# Design review: a nanobody against a HEPN domain-containing protein

The target is a HEPN domain-containing protein from Sulfobacillus thermosulfidooxidans.

Target sequence: MRERFSMNDPVKMWRAYAQEDLDVARHAVSVGWLNSACFHAQQCGEKWLKALLTYYGQPVPRSHDLDYLADLVEPFAKNVGDIREATLVLTEYAVSSRYPSPLEIDVDEAAQAVSYAQQIQEWAEVHLARSAD

Starting nanobody, numbered sequentially along the chain: QVQLQESGGGLVQAGGSLRLSCAASGSISSIKIMGWYRQAPGKEREFVAGITSRGSAIYADSVKGRFTISRDNDTVYLQMNSLKPEDTAVYYCAAAFNYFFRRRSRVDYWGQGTQVTVSS

Structure prediction before any mutation:
Amino acid sequence: MRERFSMNDPVKMWRAYAQEDLDVARHAVSVGWLNSACFHAQQCGEKWLKALLTYYGQPVPRSHDLDYLADLVEPFAKNVGDIREATLVLTEYAVSSRYPSPLEIDVDEAAQAVSYAQQIQEWAEVHLARSAD
Amino acid sequence: QVQLQESGGGLVQAGGSLRLSCAASGSISSIKIMGWYRQAPGKEREFVAGITSRGSAIYADSVKGRFTISRDNDTVYLQMNSLKPEDTAVYYCAAAFNYFFRRRSRVDYWGQGTQVTVSS
């Protein structure tokens, strides 16, 4: 079960799972599943940041705090400021089941979450460039 | 409980600068983000800027490049440069236990406000 992939395979796996989450999030918006859209948008951003940590040979912590993960990536990546807002807002959706009284998520909020996930993906792709392929 | 005390408001000519300060006290360990909202007469209170305990900053589009938020321990500062008449408002320090700071309904504590007036 362990060691099913080479060192390059873990980065490719993170990337594939992140893309899957983004696709699920877009679909969820289209069918009105707005909480699910936000959750998968957060998962997309999380997996991209973990892909970068793996790529840079850094430890991958068990964290859903995207702003914290972005701090860990920042010494190795450029323009982390471009995704800072996205990481802050998306972090709130990782633990929506922990909210005692979660606010109702509207369609504009869900669409924004998907847009933030896309921003993180596009930013991360620049840093992985064709080396992950 | 959290108490927020603003200072630094005033009257300034268009193109001028002001620096606002907000000191937080009380049960502040749970605050995730602090920052500023503003309310012009007849308008809704709107987000201006926020900063996390780790120093990550977010800005409203209308102030990007002109305003800089910063913090030193439990005090948050808003440096406002290139001020315009449309920046005239009461500025409220705000604190939240979450990162949805752009949404007014997610702010947990407010200061009393400080007036900023920018003359043409």

All structures here are computed models, and all binding outcomes are predictions drawn from them.

## 1. Position 100

The first trial puts proline in place of Phe100, a binder CDR3 residue that rests against target Val89, Glu92 and Tyr93. The binder's predicted grip loosens, and the starting design remains the incumbent.

Proline keeps only the Glu92 contact. The pose shifts, and although new contacts form elsewhere, binder Tyr99 loses its backbone hydrogen bond to target Glu92. Proline's constrained backbone probably distorts the loop.

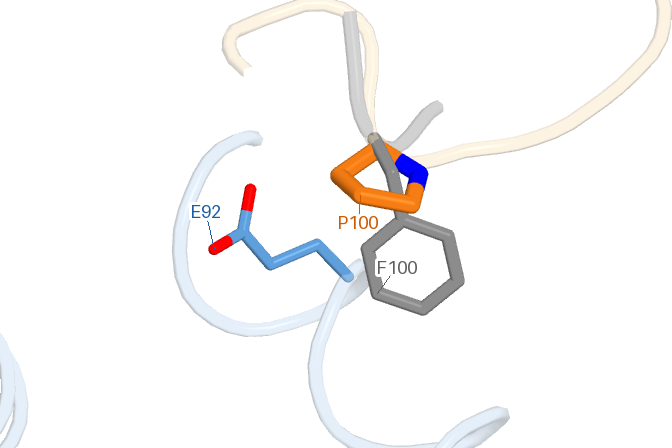
Proline (orange) in place of Phe100 (gray) beside target Glu92 (blue), with the old binder laid onto the new pose. Dashes in these pictures mark polar contacts in a single prediction; the text counts only contacts that most of the models share.

## 2. Position 58

Asparagine goes in place of Ile58, a CDR2 residue lying against target Glu85. With this replacement, predicted binding weakens sharply, and the incumbent stays.

The model finds no reliable pose, so the new contacts are unknown. A polar amide may be a poor substitute for isoleucine's nonpolar packing surface.

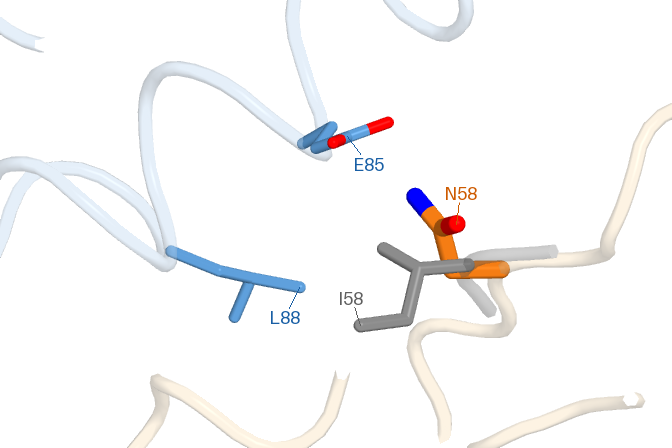
Asparagine in place of Ile58, with target Glu85 and Leu88.

## 3. Position 59

This trial puts asparagine in place of Tyr59, a CDR2 residue with no consistent target contact. The result is predicted to be inferior to the incumbent and is dropped.

Asparagine also stays clear of the target, while binder Ile58 gains contact with target Leu88. The contacts do not explain the loss.

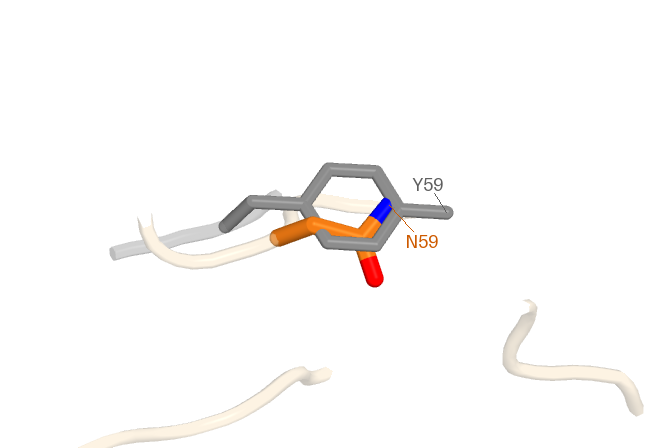
Asparagine in place of Tyr59, with no target residue close enough to draw.

## 4. Position 103

Leucine goes in place of Arg103, a CDR3 residue that lies against target Glu109 and forms a salt bridge with it. In predicted binding, this is a step backward, so arginine stays.

Leucine only grazes target Glu109 and Gln112, and binder Arg54 loses its contact with target Tyr68. The acidic patch around Glu109 likely prefers a positive partner.

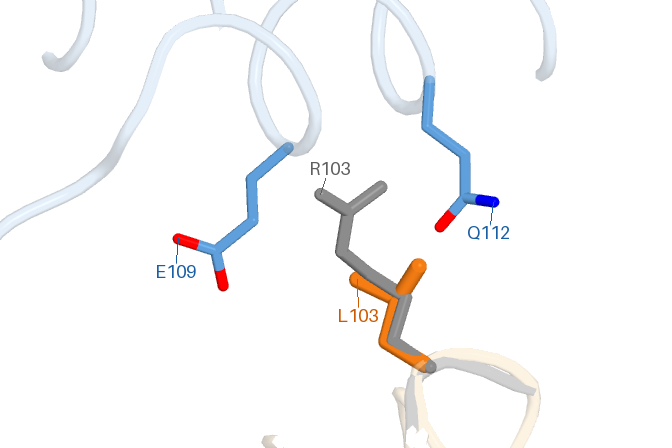
Leucine in place of Arg103, with target Glu109 and Gln112.

## 5. Position 104

The replacement is leucine in place of Arg104, a CDR3 residue without lasting target contact. In the model it seems to help binding, and the variant becomes the incumbent.

Leucine makes no lasting contact either, so the interface offers no explanation for the gain.

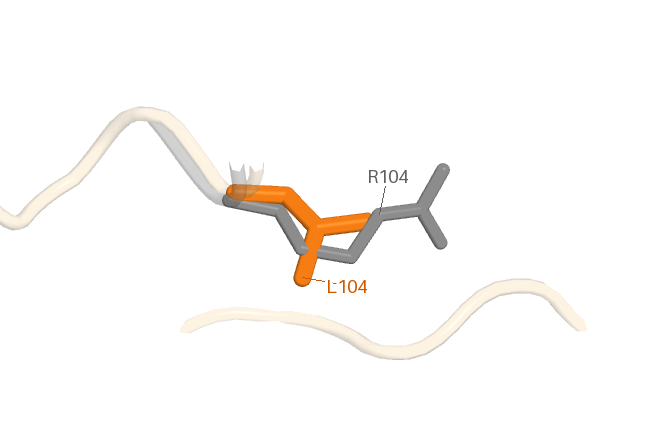
Leucine in place of Arg104, with no target residue in drawing range.

## 6. Position 98

Aspartate goes in place of Asn98, a CDR3 residue that just brushes target Glu92. The model reports impaired binding, and asparagine is retained.

Aspartate sits more fully against Glu92. That brings two negative charges together, and their repulsion probably outweighs the added contact.

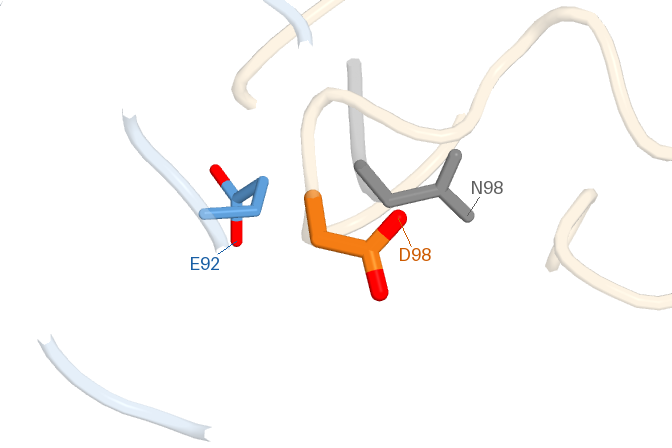
Aspartate in place of Asn98, with target Glu92.

## 7. Positions 102 and 103

The binder's CDR3 is altered by lysine in place of both Arg102 and Arg103. In the incumbent, Arg102 lies against target Glu85 and forms a salt bridge with it, while Arg103 rests on target Glu109 without its earlier bridge. The predicted grip tightens, and both replacements carry forward.

Binder Lys102 keeps both interactions with Glu85, and Lys103 forms salt bridges with target Asp106 and Glu109. Better charge pairing may contribute, but this trial cannot separate the two replacements.

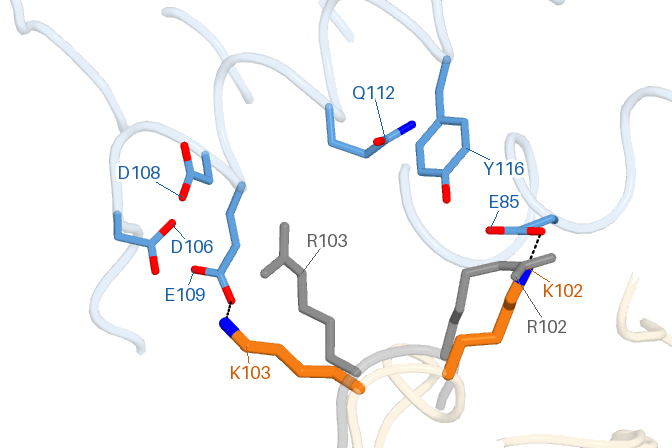
Lysines in place of Arg102 and Arg103, with target residues including Glu85, Asp106 and Glu109.

## 8. Position 57

Threonine goes in place of Ala57, a CDR2 residue in glancing contact with target Arg84. With this replacement, predicted binding holds about steady, and the incumbent keeps alanine.

Threonine's contact with Arg84 is just as marginal, which suggests that neither side chain contributes much.

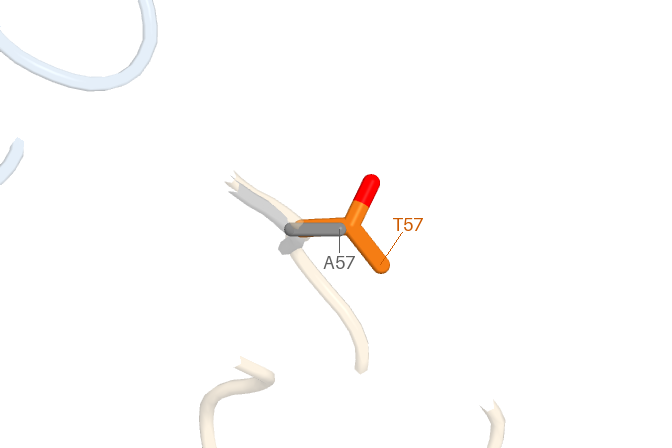
Threonine in place of Ala57, with no target residue close enough to draw.

## 9. Position 103

This trial restores arginine in place of binder Lys103, which forms salt bridges with target Asp106 and Glu109. The variant is predicted to be on par with the incumbent, so lysine stays.

Arginine rests against Glu109 without either bridge. Those bridges are therefore unlikely to explain the gain in trial 7 by themselves. Given the leucine result in trial 4, positive charge seems to matter more here than exact pairing.

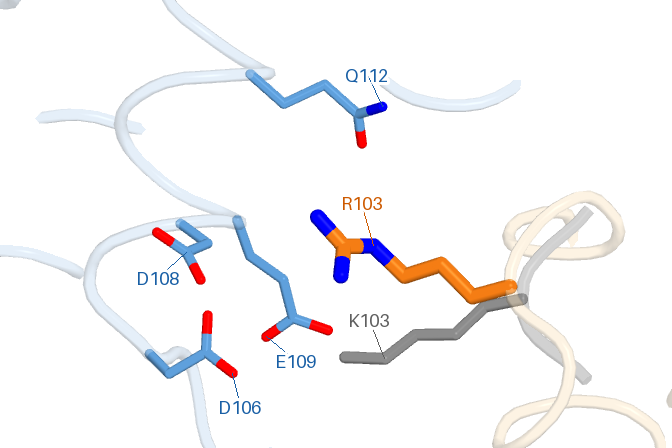
Arginine in place of Lys103, with target Asp106, Asp108, Glu109 and Gln112.

## 10. Position 54

Leucine goes in place of Arg54, a CDR2 residue that forms salt bridges with target Asp67 and Asp71 and leans on target Tyr68. Computed binding falls below the incumbent's, and arginine stays.

Leucine holds no consistent contact with the target. It presumably lacks both the reach and the charge to engage this acidic stretch of helix.

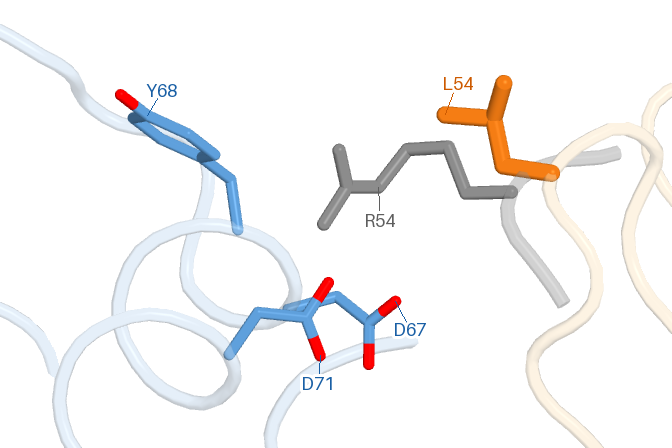
Leucine in place of Arg54, with target Asp67, Tyr68 and Asp71.

## 11. Position 58

Asparagine in place of binder Ile58 is tried on the current incumbent, where isoleucine contacts target Arg84 and Glu85. It seems to hurt modelled binding badly and is discarded.

This time asparagine lies against Glu85 and hydrogen-bonds to it. Binder Lys103 gains packing against target Glu109, but binder Ser56 loses its hydrogen bond to target Asp67. A new polar bond apparently cannot make up for nonpolar packing that may help seat CDR2.

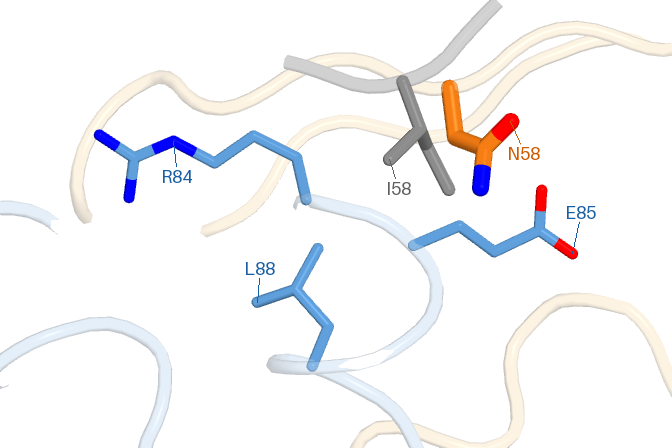
Asparagine in place of Ile58, with target Arg84, Glu85 and Leu88.

## 12. Position 99

Isoleucine goes in place of Tyr99, a CDR3 residue that covers target Leu88 and Glu92 and makes a backbone hydrogen bond to the latter. The model reports greatly impaired binding, so tyrosine stays.

Isoleucine touches target Leu88, Val89 and Glu92, but the hydrogen bond is gone, and binder Ile58 loses contact with target Arg84. The broad aromatic ring may position the loop in a way that a β-branched side chain cannot.

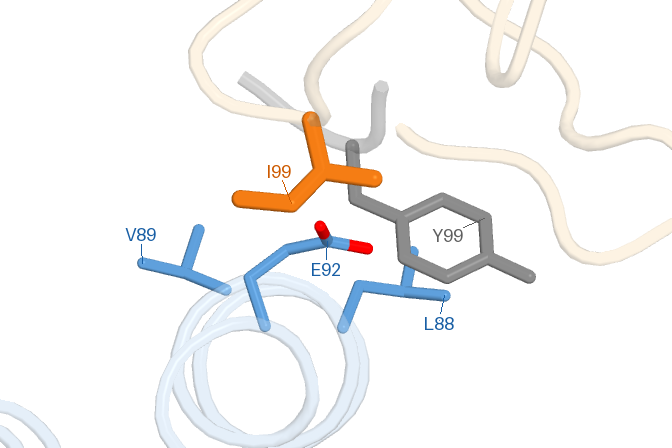
Isoleucine in place of Tyr99, with target Leu88, Val89 and Glu92.

## 13. Position 100

The binder is altered by leucine in place of Phe100, which now contacts target Val89, Glu92, Tyr93 and Leu103. Its predicted grip tightens, making this variant the incumbent.

Leucine touches only Val89 and Glu92, but binder Ser56, Tyr99 and Lys103 gain packing against target Leu88, Thr91 and Glu109, respectively. A smaller hydrophobic side chain may let the rest of the interface settle closer, without the backbone constraint that proline imposes.

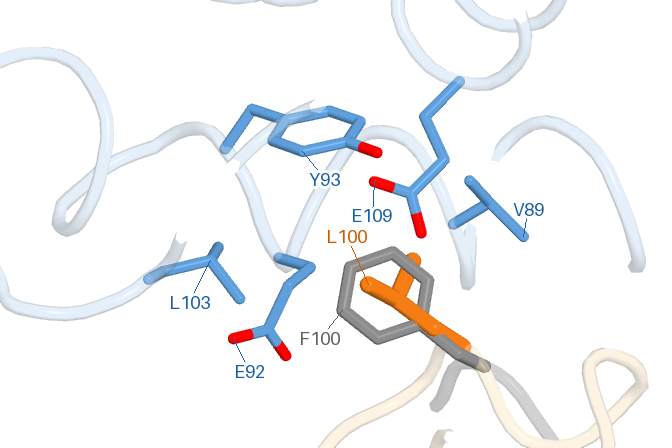
Leucine in place of Phe100, with target residues including Val89, Glu92, Tyr93 and Leu103.

## 14. Position 101

Isoleucine goes in place of Phe101, a CDR3 residue with no persistent target contact. With this replacement, predicted binding is essentially unchanged, and phenylalanine stays.

Isoleucine does not engage the target either, which likely explains the indifference.

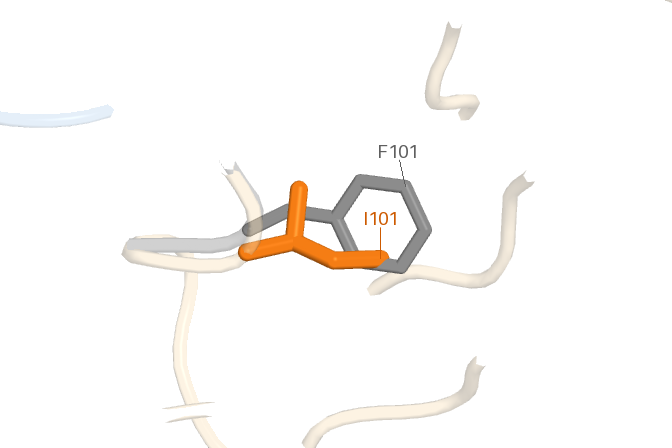
Isoleucine in place of Phe101, with no target residue in drawing range.

## 15. Positions 96, 97 and 102

This trial combines leucine in place of Ala96, glutamine in place of Phe97 and arginine in place of Lys102, all in CDR3. Of the old residues, only Lys102 consistently engages the target, through packing and a salt bridge with Glu85. The combination is predicted to be superior to the incumbent and is adopted.

Binder Leu96 and Gln97 stay off the target, and Arg102 keeps both Glu85 interactions. Binder Phe101 now meets target Glu85 and Val89, while target Leu88 trades contact with binder Ser56 for Ile58. The loop may be subtly reshaped, but no single replacement can take the credit.

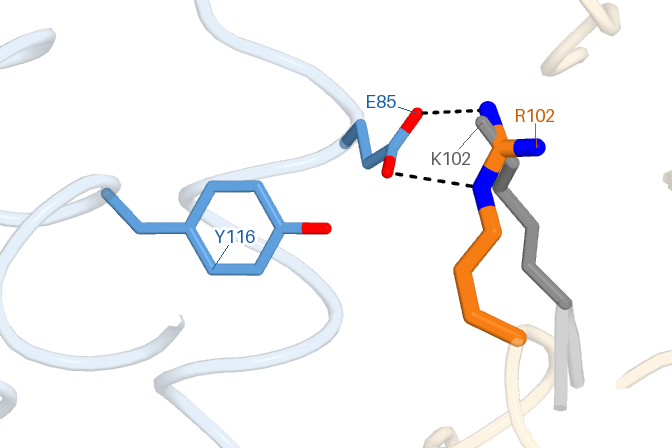
Arginine in place of Lys102, with target Glu85 and Tyr116.

## The resulting design

The best design is that of trial 15, predicted to bind far better than the start, with a confidently modelled interface. It carries Leu96, Gln97, Leu100, Lys103 and Leu104, and position 102 is back to its original arginine.

Final sequence: QVQLQESGGGLVQAGGSLRLSCAASGSISSIKIMGWYRQAPGKEREFVAGITSRGSAIYADSVKGRFTISRDNDTVYLQMNSLKPEDTAVYYCAALQNYLFRKLSRVDYWGQGTQVTVSS

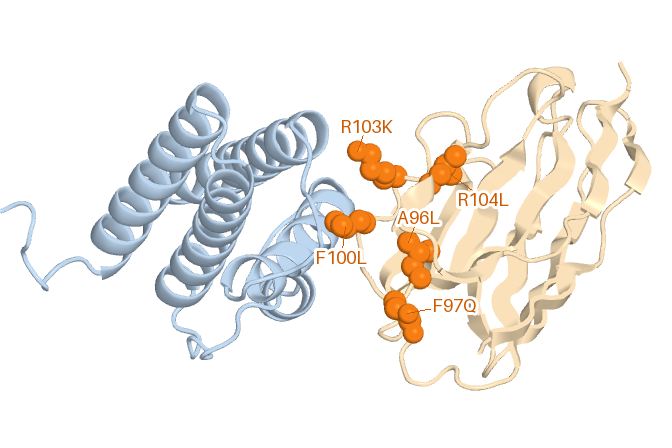
The final complex, with the target pale blue, the binder pale orange and side chains that differ from the start as orange spheres.

## What this target wants from a binder

The predictions favor nonpolar packing along the target helix from Glu85 to Tyr93. On the binder, that means isoleucine at 58, tyrosine at 99 with its backbone hydrogen bond, and a hydrophobic residue at 100, where leucine outperforms phenylalanine.

Around this core, they favor positive side chains facing the target's acidic residues: arginine at binder position 54 for Asp67 and Asp71, and lysine or arginine at 102 for Glu85 and at 103 for the Asp106 and Glu109 patch. Binder Lys32 and Arg106 also form salt bridges in the final model, with target Glu92 and Glu109 respectively, though no trial tests them.

The predictions argue most strongly against asparagine at binder position 58 and isoleucine at 99. They also disfavor proline at 100, aspartate at 98, and leucine in place of the charge at 54 or 103. Positions without direct contact still deserve care, since the models prefer tyrosine to asparagine at 59 and leucine to arginine at 104.